Q: The target is an integral membrane protein from Fusarium, possibly just one domain of it.

Target sequence: MSFIYVNRAAHVASLLPALFGINLLTRPEATLESFQYTVPKDPEARSLVSGLARIYGSRNVVISFLLFNISLSGNRKLMSYGFLGAIGMALTDGFVAKAVIGDGQWQHWGFVPIVVGLLIGINYTS

Starting minibinder: ETLLEILEEDPEFVEEAFSTNFSTYLSLVEKAKKSGLSDKEYKDFVAMAFSNFVGGFLISIFLHELER

Predicted structure:
Amino acid sequence: MSFIYVNRAAHVASLLPALFGINLLTRPEATLESFQYTVPKDPEARSLVSGLARIYGSRNVVISFLLFNISLSGNRKLMSYGFLGAIGMALTDGFVAKAVIGDGQWQHWGFVPIVVGLLIGINYTS
Amino acid sequence: ETLLEILEEDPEFVEEAFSTNFSTYLSLVEKAKKSGLSDKEYKDFVAMAFSNFVGGFLISIFLHELER
């Protein structure tokens, strides 16, 4: 498999956090409920939870933007660092989901094998 | 790894990035304590706030790597 195809896969994978982030930014309460987070009914508490969801969503969009631009560069070292960071975030999110919610860890941990495959491709294809 | 390399080369940057993101996390937790949330609502909020802290710290590290 040539690096061109690995790089295309990296571009696609880099966009996945943006989809999640856009949902949090545009539909914070619905997105949170789909992940089994409890959204308060009290208006002030609801505003706080929604605000944090939007902040977190924006960070996902920024991470996606950075990963996409790193992939455009074709710089294997930067791509490796970027996707290792993405693994760290996915592991953390899955662990937190399991520890706090008791469910949903695989929605995050499923991303890890895909990124491990990309890392192998980034470093071992020509 | 990359964090160790940055910590060795620019420890003030690592300290500032961690402190800024962690201070935000602590502020969010303090607000949640005062907001009358149920136990479940509070735990969910703190979990999201911690994930937000990790994301922010990672963004700071990525931006530092791009400057190199």

A: All structures and binding changes here are computed predictions, not laboratory measurements.

Q: What does E41L+I59N do to the starting binder, our first reference?

A: The predicted effect is negative, and no reliable pose emerges. Both positions lie in binder helix 3, where E41 rests against target T38 and P40, and I59 against target R59, V62 and I63. Polar asparagine may suit that largely greasy patch poorly, but either mutation could be responsible.

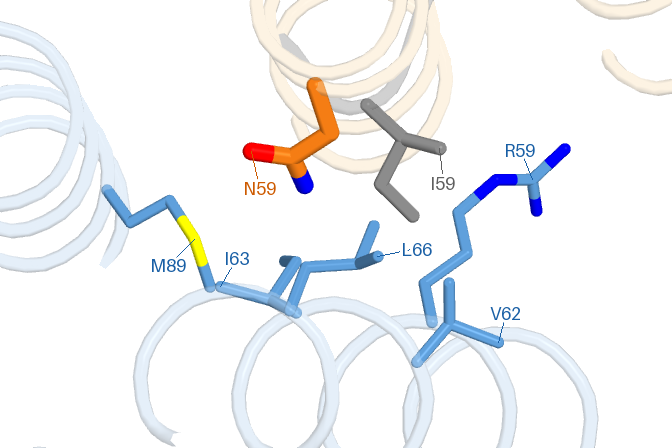
I59N beside target R59, V62 and I63, with the old side chain gray, the new one orange and target residues blue. Throughout, dashed lines are the polar contacts of just the one model drawn; only those that persist from model to model count as bonds in the text.

Q: And I59R alone?

A: Its predicted effect is negative too, leaving the binder's placement uncertain. Arginine probably brings an unwelcome charge to the hydrophobic patch, next to the target's own positive R59.

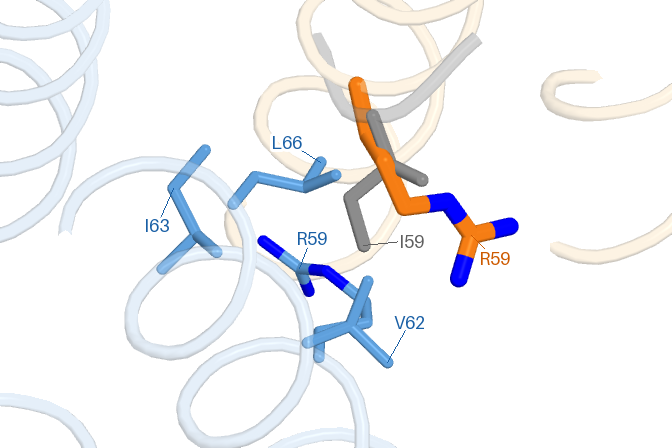
I59R with target R59, V62, I63 and L66.

Q: What about G56H?

A: This step has a negative predicted effect, with no trustworthy complex. Binder G56, in helix 3, only grazes target R59, and there may be no room for a ring.

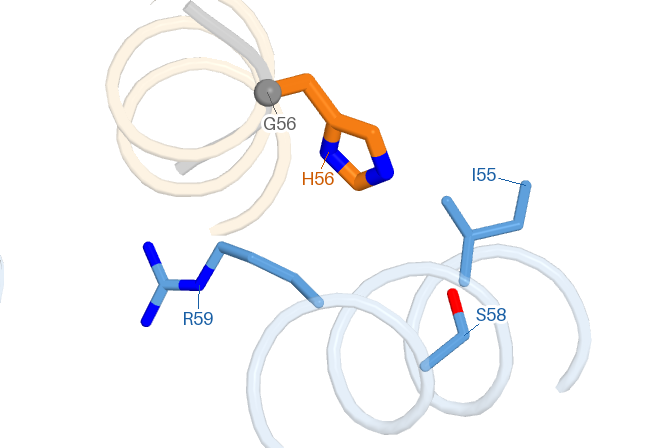
G56H near target I55, S58 and R59.

Q: How does K43F+I59L fare?

A: The predicted effect is negative, and the pose is again unresolved. Binder K43, in helix 3, just brushes target V100. Leucine keeps binder position 59 hydrophobic, so isoleucine's shape may matter, though K43F could equally be the cause.

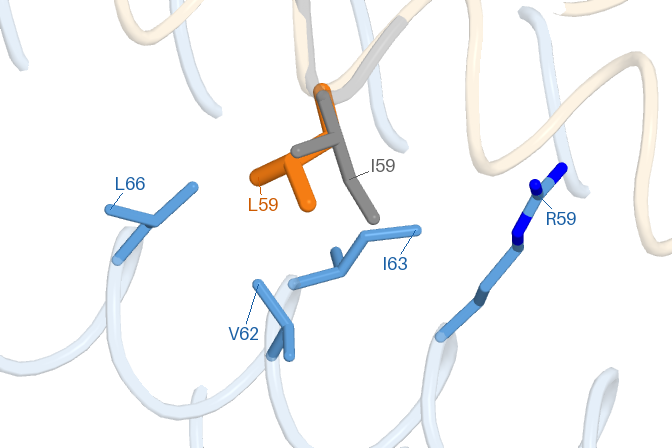
I59L, overlaid on the earlier pose, with target R59, V62, I63 and L66.

Q: And A47D+G55L?

A: The pair's predicted effect is negative, with no dependable binding mode. In binder helix 3, A47 lies against target V100, while G55 skims target R59, I63 and M89. Charge beside valine or bulk replacing glycine could each interfere.

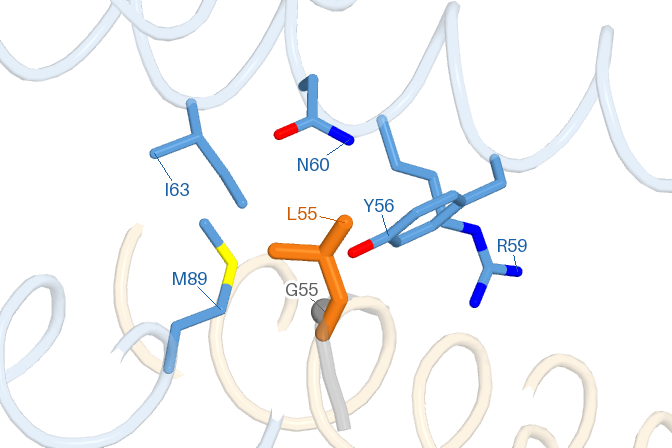
G55L, overlaid on the earlier pose, near target R59, I63 and M89.

Q: What happens with M48E?

A: Here the predicted effect is negative, and the binder finds no convincing position. Its M48, in helix 3, nestles among target L32, L52 and A53, where burying a carboxylate is probably costly.

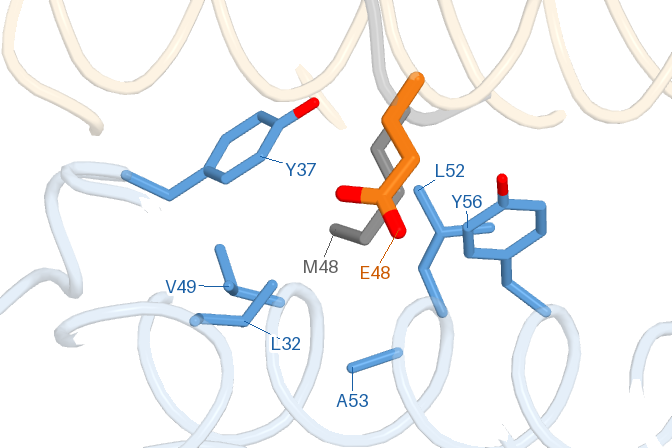
M48E, overlaid on the earlier pose, among target L32, Y37, L52 and A53.

Q: What about D44Q+F62L?

A: The predicted effect is positive, making this the reference. Both sit in binder helix 3. Q44 keeps aspartate's contact with target Y37 and its hydrogen bond to the T38 backbone, gives up the other bond to T38, and reaches V100. Binder L62 still meets target L66 but exchanges G82 for Y81. Glutamine's reach or leucine's smaller size may help; this step cannot separate them.

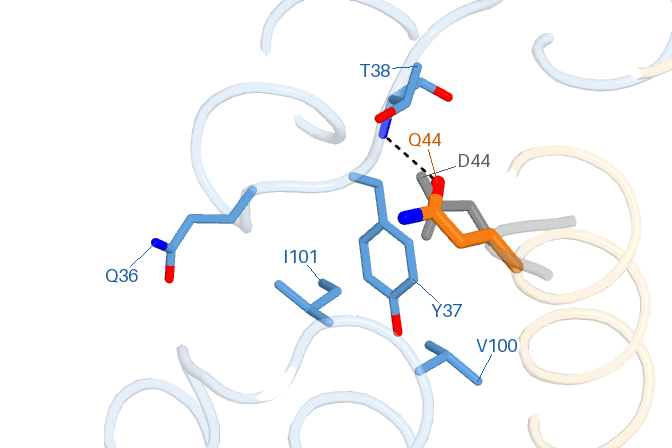
D44Q with target Y37, T38 and V100.

Q: And A47L+A49D+F53H?

A: Together their predicted effect is negative. Along binder helix 3, L47 keeps alanine's contacts with target V96 and V100, D49 remains marginal to target L52, and H53 loses phenylalanine's faint touch on target R59. Binder K40 and N52 lose hydrogen bonds while K43 and S51 gain them, so no single cause stands out.

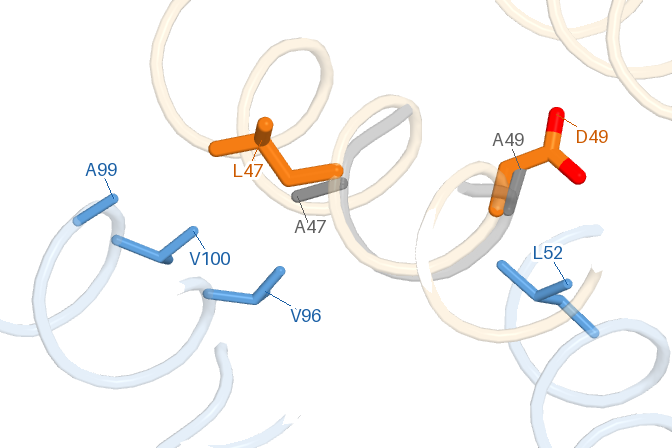
A47L and A49D near target L52, V96 and V100.

Q: What does L63D do?

A: It has a negative predicted effect. Binder L63, late in helix 3, leans on target L66, which aspartate hardly reaches. A short, charged side chain likely covers that leucine poorly.

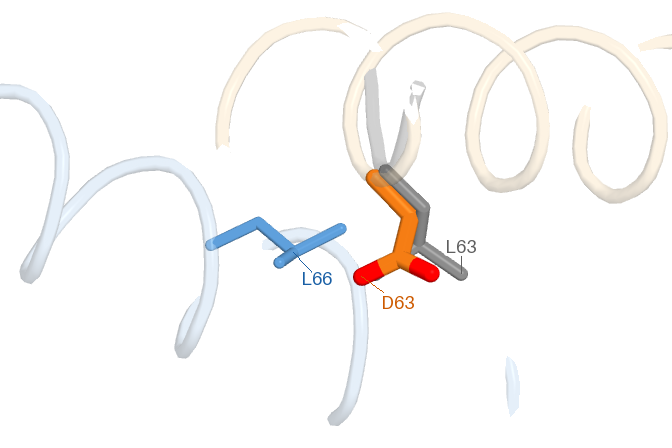
L63D beside target L66.

Q: And the binder's L66A?

A: The predicted effect is positive, and the mutation joins the reference. Near the end of helix 3, leucine's contact with target I70 gives way to alanine's light touch on target L78, while binder L62 picks up I70. Less bulk may let the helix settle better.

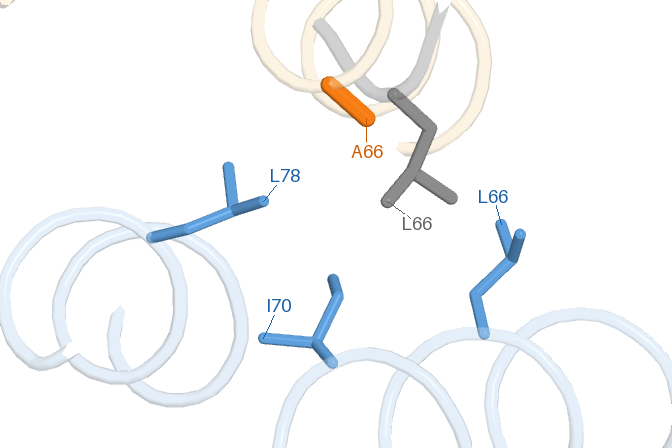
Binder L66A with target L66, I70 and L78.

Q: What about E1G?

A: This brings a positive predicted effect, so the reference takes it on. At the binder's N-terminus, E1 touches target Y81 and hydrogen-bonds to it through the backbone; glycine makes no lasting contact. Binder E65 gains target L78, but the contacts don't clearly explain the benefit.

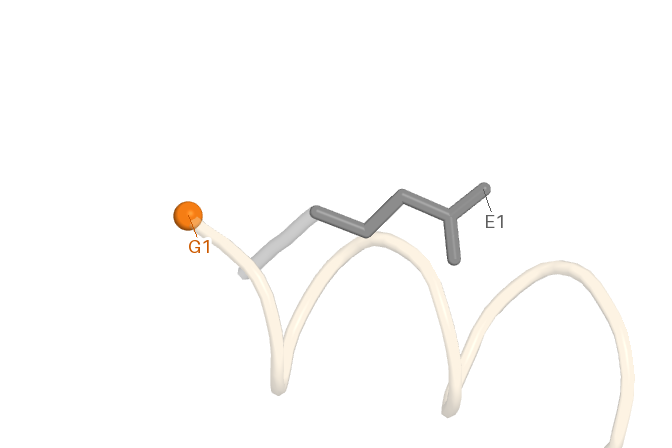
E1G, with the old binder overlaid on the new pose and no target residue close enough to draw.

Q: How does T2S+N52D compare?

A: The predicted effect is neutral, so the reference stands. In binder helix 1, serine retains threonine's contact with target Y81. In helix 3, N52 only skims target I55, Y56 and R59 in this reference, whereas D52 contacts target L52 and forms a salt bridge and backbone hydrogen bond with R59. The cost of shedding water from aspartate, or binder L62's loss of target I70, may offset that pairing.

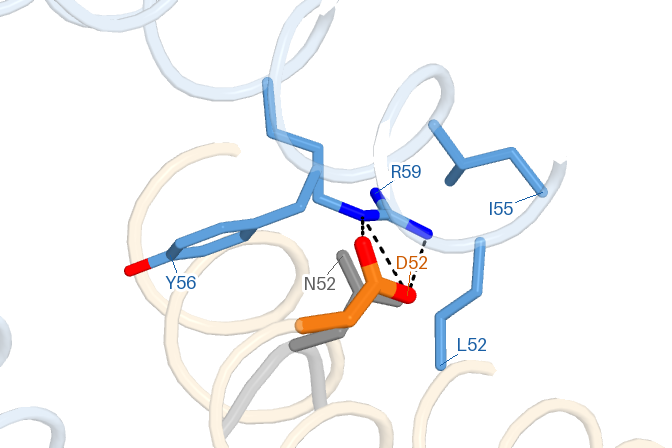
N52D with target L52, I55, Y56 and R59.

Q: And S35A?

A: Its predicted effect is negligible, and it is not kept. This binder loop residue grazes target A45 and L48 either way, with alanine also brushing D42, so the hydroxyl seems dispensable.

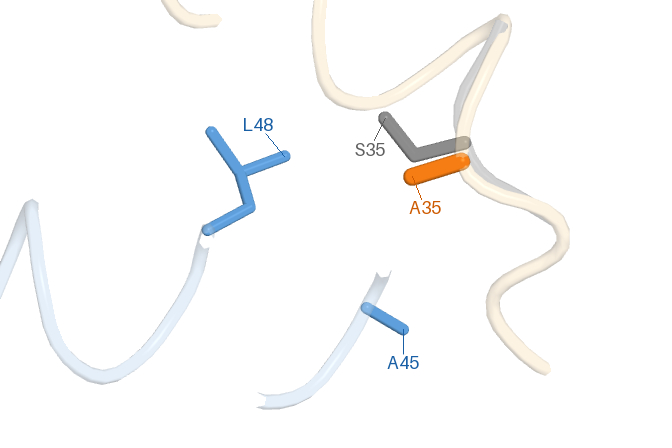
S35A near target A45 and L48.

Q: What about K31R?

A: Again the predicted effect is neutral, leaving the reference unchanged. From binder helix 2, both residues lie against target L48, presumably through their similar hydrocarbon stems.

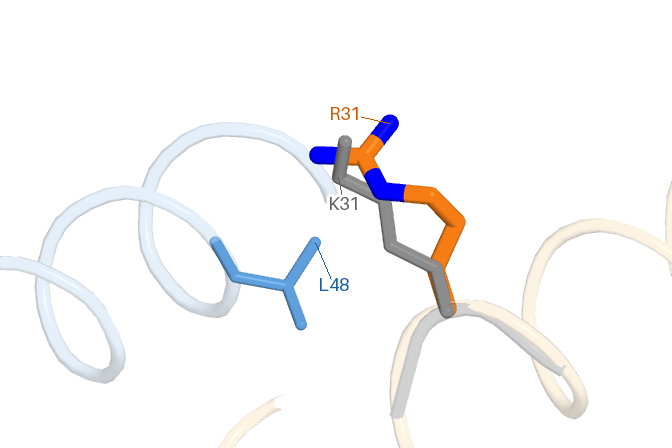
K31R beside target L48.

Q: What does L28V+M48E+L62A do?

A: The predicted effect is strongly negative, with no credible pose. Binder L28, in helix 2, scarcely meets target L52, but M48 contacts target L32, Y37 and L52, and binder L62 sits among target L66, I70, Y81 and G82. M48E is already unfavorable alone, and trimming L62 may remove further hydrophobic support.

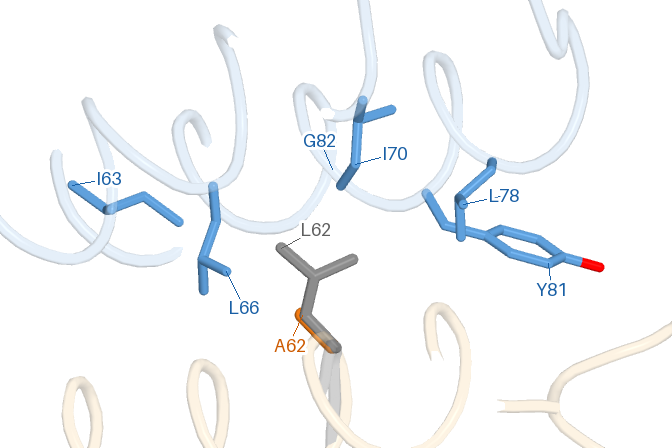
L62A, overlaid on the earlier pose, among target L66, I70, Y81 and G82.

Q: And E5M+K40F+E41R?

A: These have a large negative predicted effect, and the complex becomes uncertain. Binder E5, in helix 1, lightly touches target Y81; in helix 3, K40 brushes target T38 and E41 rests on target P40. Removing two charges and reversing another may disturb these edges, but the contacts identify no culprit.

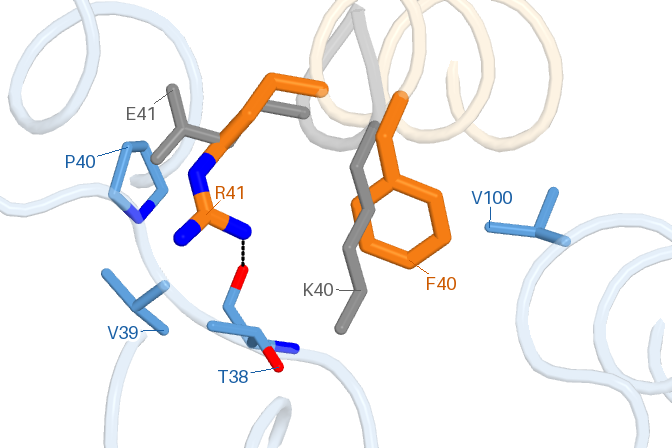
E41R and K40F near target T38, V39 and P40.

Q: How about K31Q+A47W+G55I?

A: The predicted effect is negative. Binder Q31 keeps lysine's contact with target L48, W47 adds target A99 to V96 and V100, and I55 presses on target Y56, R59 and M89, where glycine hardly touches anything. Yet binder A49, L58 and L62 lose contacts, suggesting that the added bulk displaces helix 3.

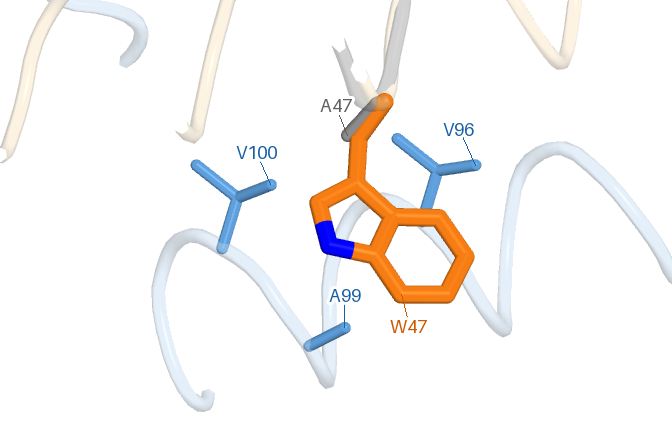
A47W against target V96, A99 and V100.

Q: And T2S+A32G+A47G?

A: The predicted effect is positive, and all three enter the reference. Binder S2 still meets target Y81, and position 32, in helix 2, still only grazes target L48. G47 loosens alanine's contact with target V96 and V100, while binder K43 and Q44 gain hydrogen bonds to the backbone of target A99 and V100, respectively. Glycine may allow a closer approach, though no mutation is isolated.

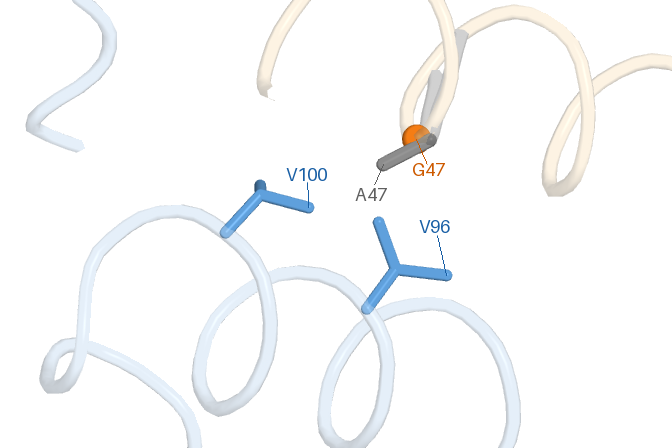
A47G near target V96 and V100.

Q: What about S23D?

A: The predicted effect is neutral, so it is left out. Neither residue at this binder helix 2 position makes steady target contact. Binder S2 and E5 lose their contacts with target Y81, apparently at little cost.

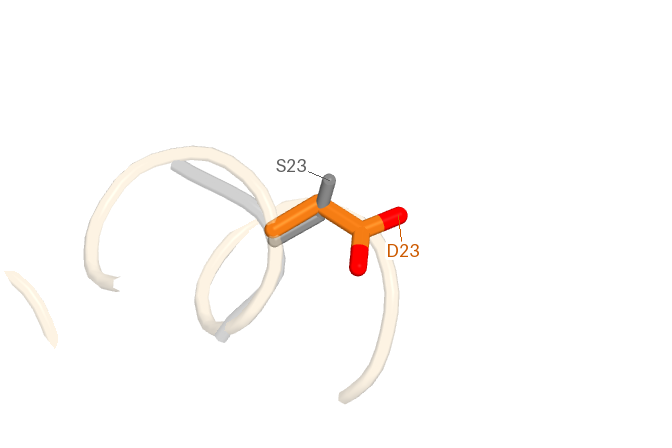
S23D, with no target residue close enough to draw.

Q: Which design is best overall?

A: The one carrying E1G+T2S+A32G+D44Q+A47G+F62L+L66A. Its predicted effect relative to the start is strongly positive, and its interface is modelled with confidence.

Final sequence: GSLLEILEEDPEFVEEAFSTNFSTYLSLVEKGKKSGLSDKEYKQFVGMAFSNFVGGFLISILLHEAER

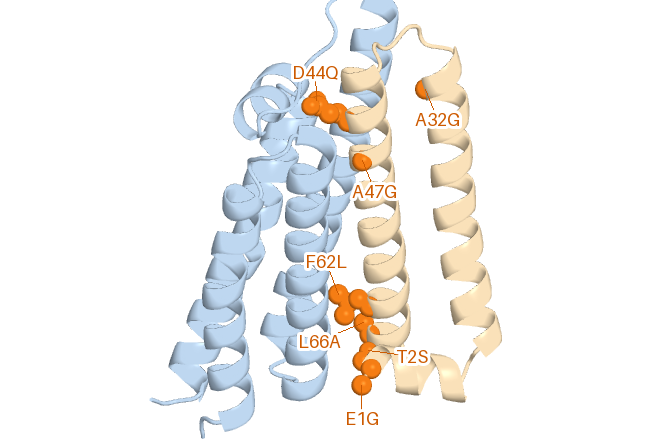
The final complex, with the target pale blue, the binder pale orange and side chains that differ from the start as orange spheres.

Q: What does this target want from a binder?

A: The predictions favor an interface carried by binder helix 3, with hydrophobic side chains at M48 for target L32, Y37 and L52, I59 for target R59, V62 and I63, and L63 for target L66. Binder L62 adds contact with target I70 and Y81, and F45, never varied, covers target L48, V49 and L52.

Polar binder residues supply the modelled hydrogen bonds: K43 and Q44 to the target backbone at T38, A99 and V100, S51 to target D93, and N52 to target R59.

The predictions also favor small residues at binder positions 56 and 66, and probably 47 and 55, where the evidence comes only from combined mutations. They disfavor charge at binder positions 48, 59 and 63, and bulk added simply to touch more of the target.